# Editing a helical minibinder against an ester cyclase

The binder covered a surface of helices, strands and loops on an ester cyclase from a candidate division KSB1 bacterium. Its two helices lay against a largely hydrophobic patch and the target's acidic tail, while the loop between them reached a strand. All structures and binding effects here were computed, not measured.

Target sequence (possibly one domain of the protein): MFEDNKALIRQYLAALSGKDKPESIVNIYVSDEKLRQHIKQFESAFPRYKLTLDDMIAEGNKVAVRATWHGIHKGEFMGIQPTSKQVALTGILIYRIVNGRIVDHWMSFDNLELMRQFGVIPDD

Starting binder, 67 residues: MTEEERAVEEKIALTKRRLKYLQNWIAYLQANPHGDPGGVRNLQEAAEAKERRLRRLKRKLRRLRAQ

The predicted pose of the binder on its target:
Amino acid sequence: MFEDNKALIRQYLAALSGKDKPESIVNIYVSDEKLRQHIKQFESAFPRYKLTLDDMIAEGNKVAVRATWHGIHKGEFMGIQPTSKQVALTGILIYRIVNGRIVDHWMSFDNLELMRQFGVIPDD
Amino acid sequence: MTEEERAVEEKIALTKRRLKYLQNWIAYLQANPHGDPGGVRNLQEAAEAKERRLRRLKRKLRRLRAQ
Repeated sequence: MFEDNKALIRQYLAALSGKDKPESIVNIYVSDEKLRQHIKQFESAFPRYKLTLDDMIAEGNKVAVRATWHGIHKGEFMGIQPTSKQVALTGILIYRIVNGRIVDHWMSFDNLELMRQFGVIPDD
Repeated sequence: MTEEERAVEEKIALTKRRLKYLQNWIAYLQANPHGDPGGVRNLQEAAEAKERRLRRLKRKLRRLRAQ
């Protein structure tokens, strides 16, 4: 069971990380509408963004990953016009899995660092 | 308009854009907490710093225009 859930997360990331993310592929792995919308929004601004698996643990129906997110800013993001800047953030995600699909998620990334990498934080 | 006035106007515009980016991101995170609902405080502090800078730049521009 725990190994099945870890394998699912590996398959999910292998299908989407660094690749186009059509809804038909996302929906194979994800039933959580919040995560579906997150993926759509971020793919729009950072085409083919990557989520690299750095570490993974599982217990019950949850899988926690330590991951590094990579993107190139090619679309509008929160009012920021494309800058072509490369962005990398490390963080934690927890996925809840039921019947072979992600039904819920939690994530924590350094949001101030994201804005710093966009050049928003310096005065001058 | 002088070169100094133009430079201050450009800094005001840039500061306003950066403040808006922070405000948009804060609003998104508050509406979409994703398991870290308290994680916006340092963004709020950064936005407050931009507001202070904007006030200083606007005062400087008023002084330059009054010469």

Each step edited the binder and was compared with the incumbent, the best design up to then.

## 1. p.Lys50Phe

With p.Lys50Phe, predicted binding was weaker. On the second helix, Lys50 had donated hydrogen bonds to the target backbone from Val120 to Pro122 and formed a salt bridge with Asp123. Phenylalanine, which can do neither, only rested against Pro122. Binder Arg53 also lost Asp123.

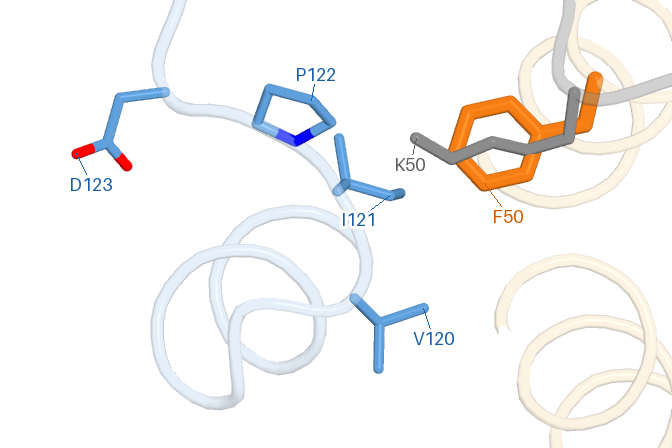
The p.Lys50Phe site beside target Val120 to Asp123, with the old side chain gray, the new one orange and target residues blue. In every panel, a dashed line is a polar contact in that particular model; a bond that most other predictions lack is treated as absent in the text.

## 2. p.Arg18Leu/p.Asp36Ile

The pair p.Arg18Leu/p.Asp36Ile was predicted to be very harmful. First-helix Arg18 had hydrogen-bonded to the backbone of target Gly119 and Pro122, and loop residue Asp36 to target Ser108. Neither hydrocarbon replacement could make such bonds, and the variant could not be placed reliably on the target.

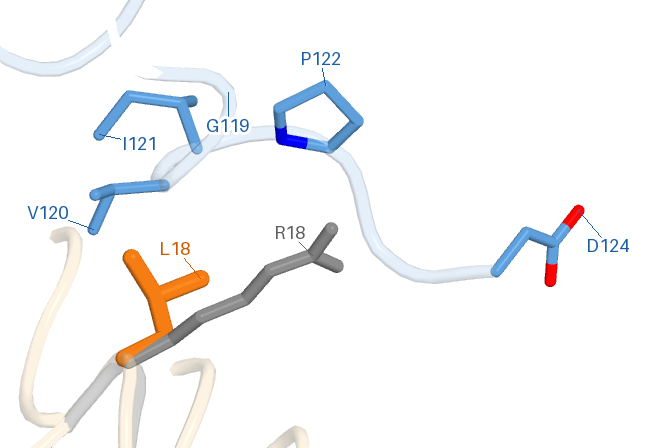
The p.Arg18Leu edit, overlaid on the earlier pose, near target Gly119 to Pro122 and Asp124.

## 3. p.Trp25Glu/p.Tyr28Trp

Predicted binding fell sharply with p.Trp25Glu/p.Tyr28Trp. Trp25, on the first helix, had lain among target Phe42, Phe77, Met78, Leu114 and Met115 and hydrogen-bonded to Asn111. Binder Tyr28 had met target Phe42 and Met78. A charge in this oily patch, or a bulkier ring beside it, may explain why no dependable pose emerged.

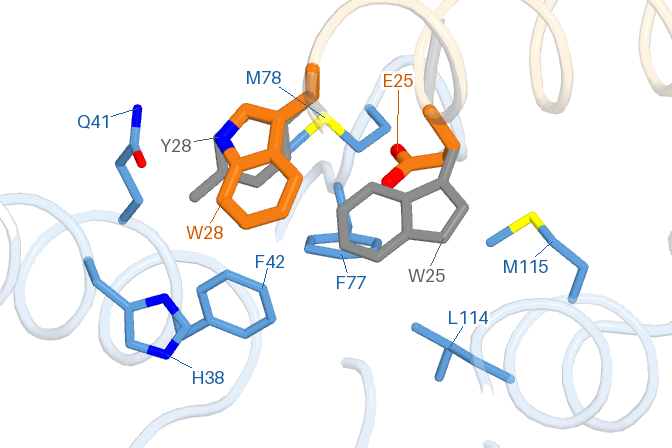
The p.Trp25Glu/p.Tyr28Trp edits, overlaid on the earlier pose, near target Phe42, Phe77, Met78 and Met115.

## 4. p.Arg53Gln

The edit p.Arg53Gln weakened predicted binding. From the second helix, Arg53 had formed salt bridges with target Asp123 and Asp124, whereas neutral glutamine made no lasting contact. Binder Arg18 and Lys50 also lost backbone hydrogen bonds nearby, suggesting that the charge had helped hold the tail.

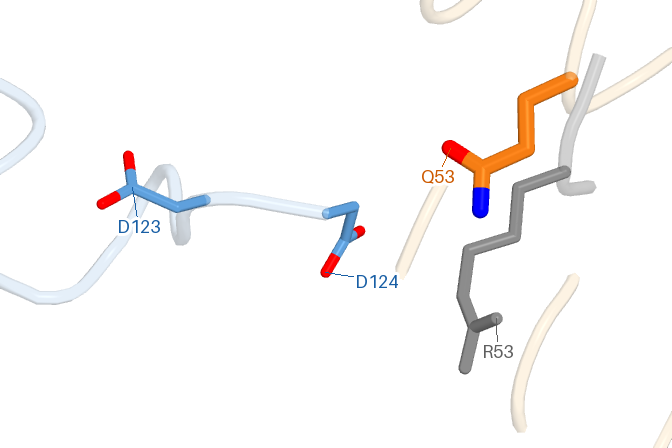
The p.Arg53Gln site with target Asp123 and Asp124.

## 5. p.Trp25Leu/p.Gly39Asn

Together, p.Trp25Leu/p.Gly39Asn were predicted to be helpful, and the variant became the incumbent. Leucine kept contact with target Met78, Asn111 and Met115 but gave up Phe42, Phe77, Leu114 and the Asn111 hydrogen bond. On the second helix, Gly39 had only grazed target Asn111, whereas asparagine hydrogen-bonded to the backbone of Phe109 and Asn111. These bonds may have outweighed the lost packing, or leucine may have fitted more comfortably; neither edit was tested alone.

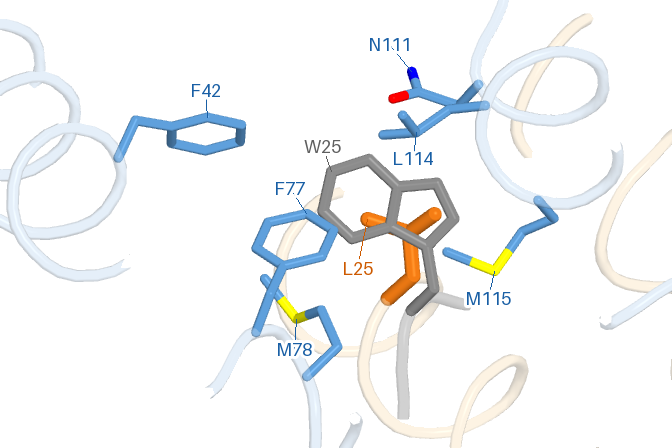
The p.Trp25Leu site among target Phe42, Phe77, Met78, Asn111, Leu114 and Met115.

## 6. p.Tyr28Leu/p.Asn39Ser

Predicted binding was much weaker after p.Tyr28Leu/p.Asn39Ser, and the binder's placement became uncertain. In the incumbent, Tyr28 hydrogen-bonded to target His38 and lay against Gln41, Phe42 and Met78. Leucine lacked its ring and hydroxyl, while serine was perhaps too short to reach the target backbone as Asn39 had.

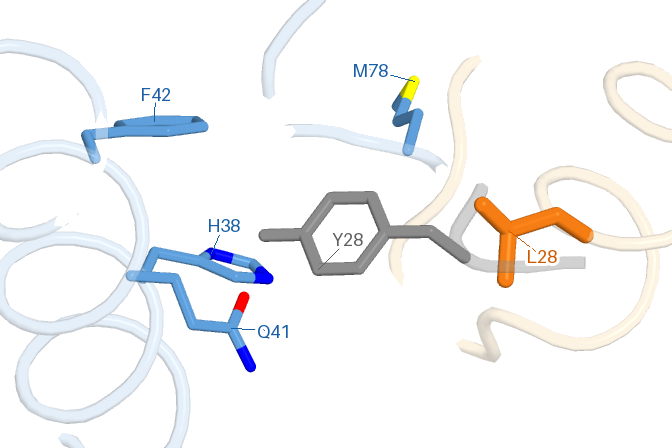
The p.Tyr28Leu site with target His38, Gln41, Phe42 and Met78.

## 7. p.Leu29Lys/p.Asp36Glu

Combining p.Leu29Lys/p.Asp36Glu was predicted to do great harm and left no reliable pose. Lysine introduced a charge where first-helix Leu29 had leaned on target Asn111. Glutamate kept the charge of Asp36, but its extra length may have spoiled the hydrogen bond to target Ser108.

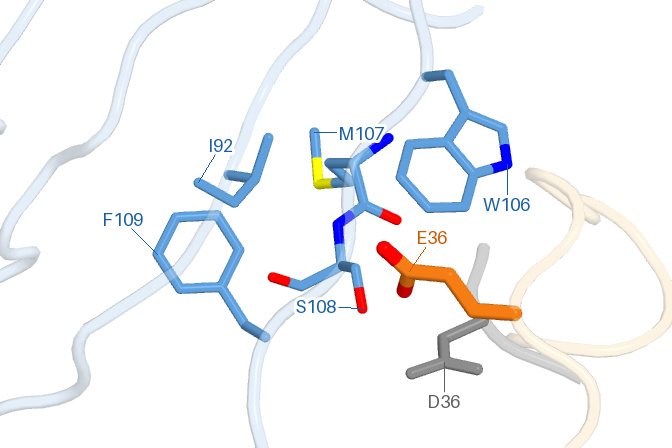
The p.Asp36Glu edit, overlaid on the earlier pose, beside target Trp106 to Phe109.

## 8. p.Lys50Arg

The edit p.Lys50Arg left predicted binding far weaker. Lysine had bonded to the backbone of target Val120 and paired with Asp123; arginine only brushed Ile121 and Pro122. Positive charge alone was therefore insufficient, and the site appeared to suit lysine's compact amine better than a broad guanidinium group.

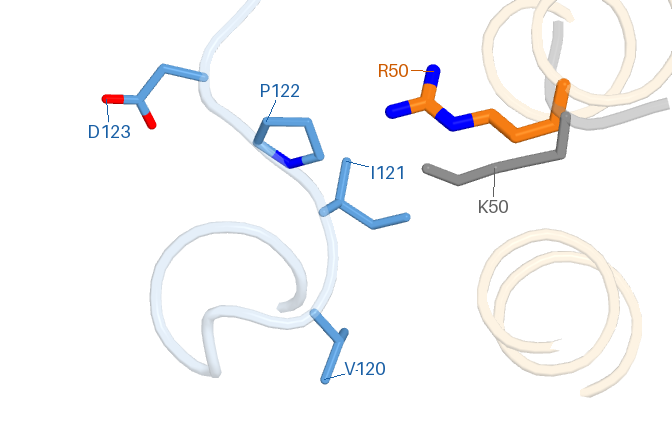
The p.Lys50Arg site beside target Val120 to Asp123.

## 9. p.Asn24Ile/p.Arg53Ile

For p.Asn24Ile/p.Arg53Ile, the prediction was a large loss of binding, without a trustworthy pose. First-helix Asn24 had hydrogen-bonded to the backbone of target Met78, and Arg53 had paired with target Asp124. Isoleucine could replace neither interaction, though the share of each loss was unknown.

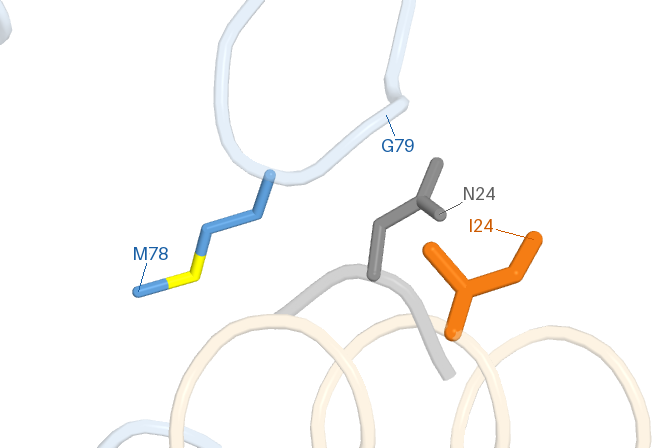
The p.Asn24Ile site with target Met78 and Gly79.

## 10. p.Ala46Asn

On its own, p.Ala46Asn was predicted to be severely harmful. Ala46, on the second helix, had made only glancing contact with target Leu112 and Ile121, yet the variant could not be positioned with confidence. A larger, polar side chain probably fitted poorly against these hydrophobic residues.

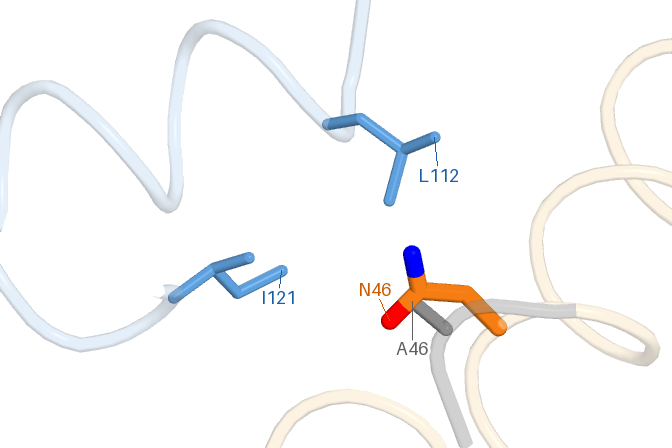
The p.Ala46Asn site with target Leu112 and Ile121.

## 11. p.Lys50Gln

Much weaker binding was predicted for p.Lys50Gln. Glutamine retained neither the bond to target Val120 nor the salt bridge to Asp123, and binder Leu22 lost target Met115 and Val120. A neutral hydrogen-bond donor apparently could not stand in for the charged amine.

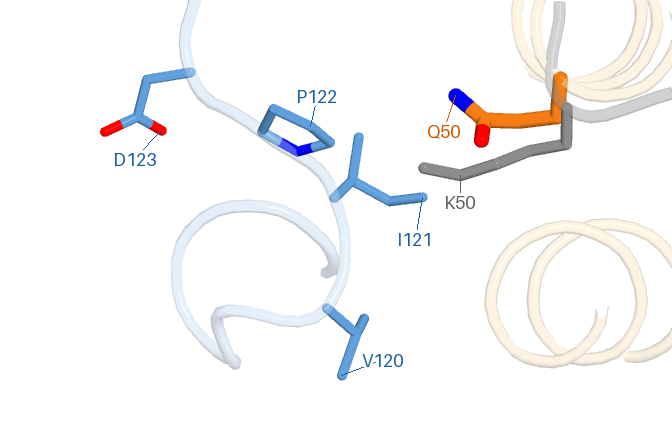
The p.Lys50Gln site beside target Val120 to Asp123.

## 12. p.Asn32Met

With p.Asn32Met, predicted binding was stronger, and this variant replaced the incumbent. Loop residue Asn32 had made no consistent contact, whereas methionine lay against target His105, plausibly because its flexible, nonpolar side chain could reach and cover the ring. Neighboring contacts shifted too. Binder Pro33 met target Lys34, and binder His34 gained target Asp104 while losing its packing with His105 and its backbone bond to Met107.

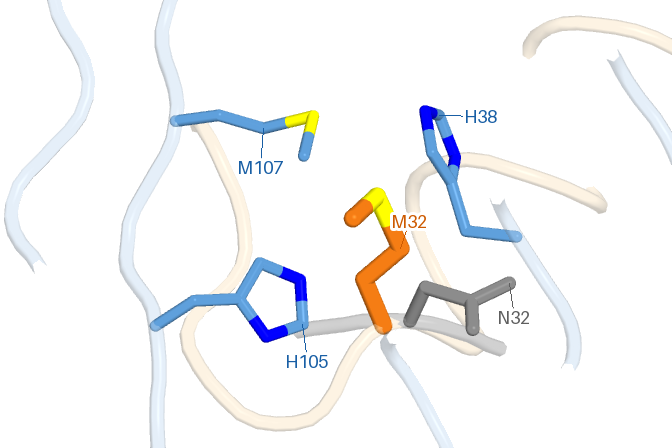
The p.Asn32Met site with target His38, His105 and Met107.

## 13. p.Arg18Phe/p.Arg53Val

The combination p.Arg18Phe/p.Arg53Val reduced predicted binding. Phenylalanine spread over target Met115, Val120, Ile121 and Pro122 but lost arginine's bond to the Gly119 backbone. Valine gave up target Asp123 and scarcely reached Asp124. Binder Leu22 also lost target Val120 and Ile121, so the new hydrophobic contact seemed not to repay the losses.

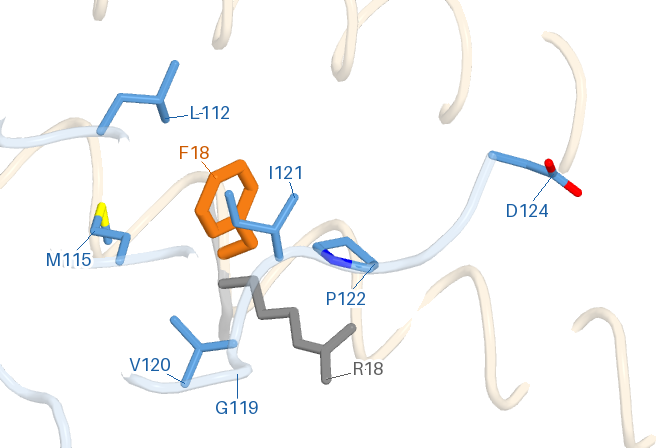
The p.Arg18Phe site with target Met115 and Gly119 to Pro122.

## 14. p.Leu22Gly/p.Ala31Leu

Predicted binding dropped steeply with p.Leu22Gly/p.Ala31Leu, and no pose was convincing. Glycine removed the side chain that had covered target Met115, Val120 and Ile121, and may have loosened the first helix. Leucine added bulk where Ala31 had just reached target Lys34. Either edit could have contributed.

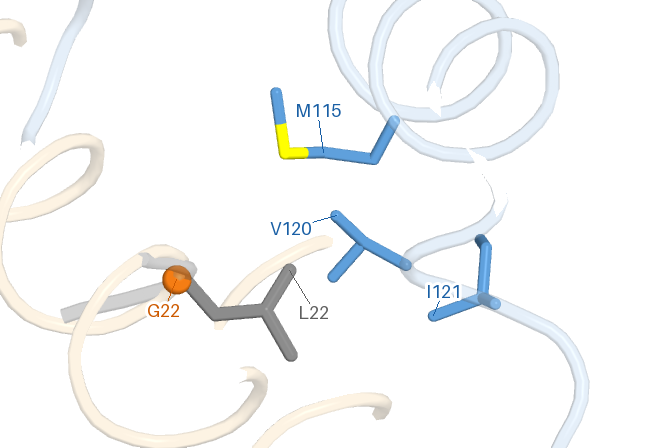
The p.Leu22Gly edit, overlaid on the earlier pose, with target Met115, Val120 and Ile121.

## 15. p.Ala49Ile/p.Lys50Arg

The edits p.Ala49Ile/p.Lys50Arg were predicted to be highly harmful. Second-helix Ala49 had skimmed target Asp123, and isoleucine found no stable partner. Arginine again forfeited lysine's bonds to target Val120 and Asp123, which, given step 8, was probably enough to explain the result.

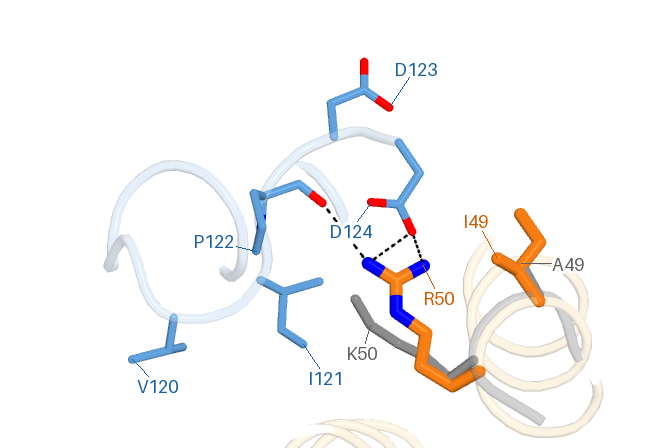
The p.Ala49Ile/p.Lys50Arg sites beside target Val120 to Asp124.

## 16. p.Asn39Lys

Predicted binding was greatly weakened by p.Asn39Lys, with no well-defined pose. Asparagine's short amide, able to both donate and accept hydrogen bonds, had engaged the backbone of target Phe109 and Asn111. Lysine, longer and only a donor, likely could not fit the same site.

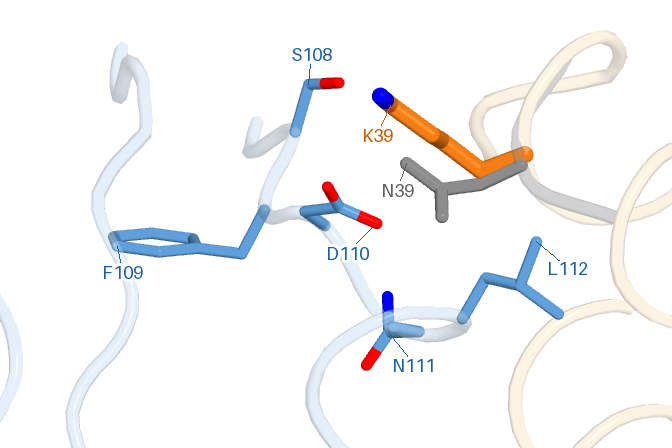
The p.Asn39Lys edit, overlaid on the earlier pose, beside target Ser108 to Leu112.

## 17. p.His34Lys/p.Lys50Asn

Major harm was predicted from p.His34Lys/p.Lys50Asn, and the binding mode was unresolved. Binder loop residue His34 had nestled against target Asp104 and Trp106, hydrogen-bonding to both, and lysine lacked its ring. Asparagine removed the charge and reach of Lys50. Every single replacement of Lys50 had been unfavorable, so the cost at position 34 remained unclear.

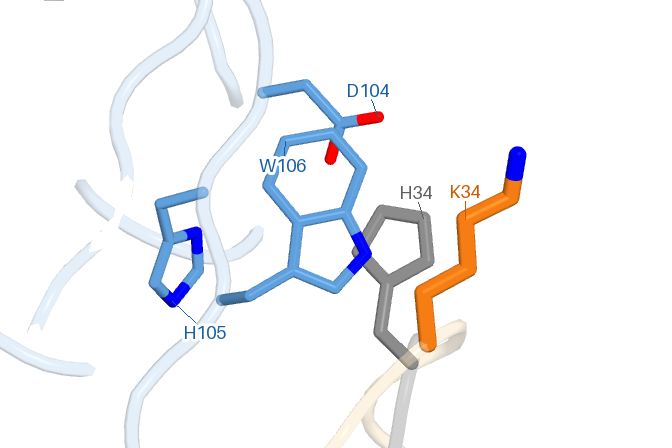
The p.His34Lys site with target Asp104, His105 and Trp106.

## The final design

The best design came from step 12 and carried p.Trp25Leu/p.Asn32Met/p.Gly39Asn. Its predicted binding was much stronger than that of the starting binder, and its interface was modelled with confidence.

Final sequence: MTEEERAVEEKIALTKRRLKYLQNLIAYLQAMPHGDPGNVRNLQEAAEAKERRLRRLKRKLRRLRAQ

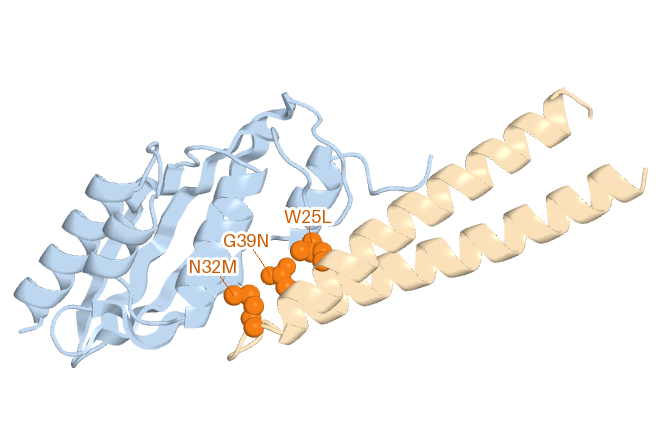
The final complex, with the target pale blue, the binder pale orange and side chains differing from the start as orange spheres.

## What the predictions favored

The predictions favored nonpolar contact across target Met78, Leu112, Met115, Val120 and Ile121, supplied by binder Tyr21, Leu22, Leu25 and Leu43, with a small alanine at position 46. Methionine at binder position 32 extended the interface to target His105.

Around this core, they favored closely fitted polar groups: binder Asn39 against the backbone of target Phe109 and Asn111, Lys50 between Val120 and Asp123, and Arg53 at the acidic tail. Binder Arg18, Asn24, Tyr28, Leu29, His34 and Asp36 also appeared worth keeping, although they were changed only in pairs.

The changes to avoid were any tested replacement of binder Lys50, even arginine, loss of the charge at position 53, a long charged side chain at 39 and added polar bulk at 46. Trading hydrogen-bonding side chains at the rim for hydrophobic ones was also generally disfavored.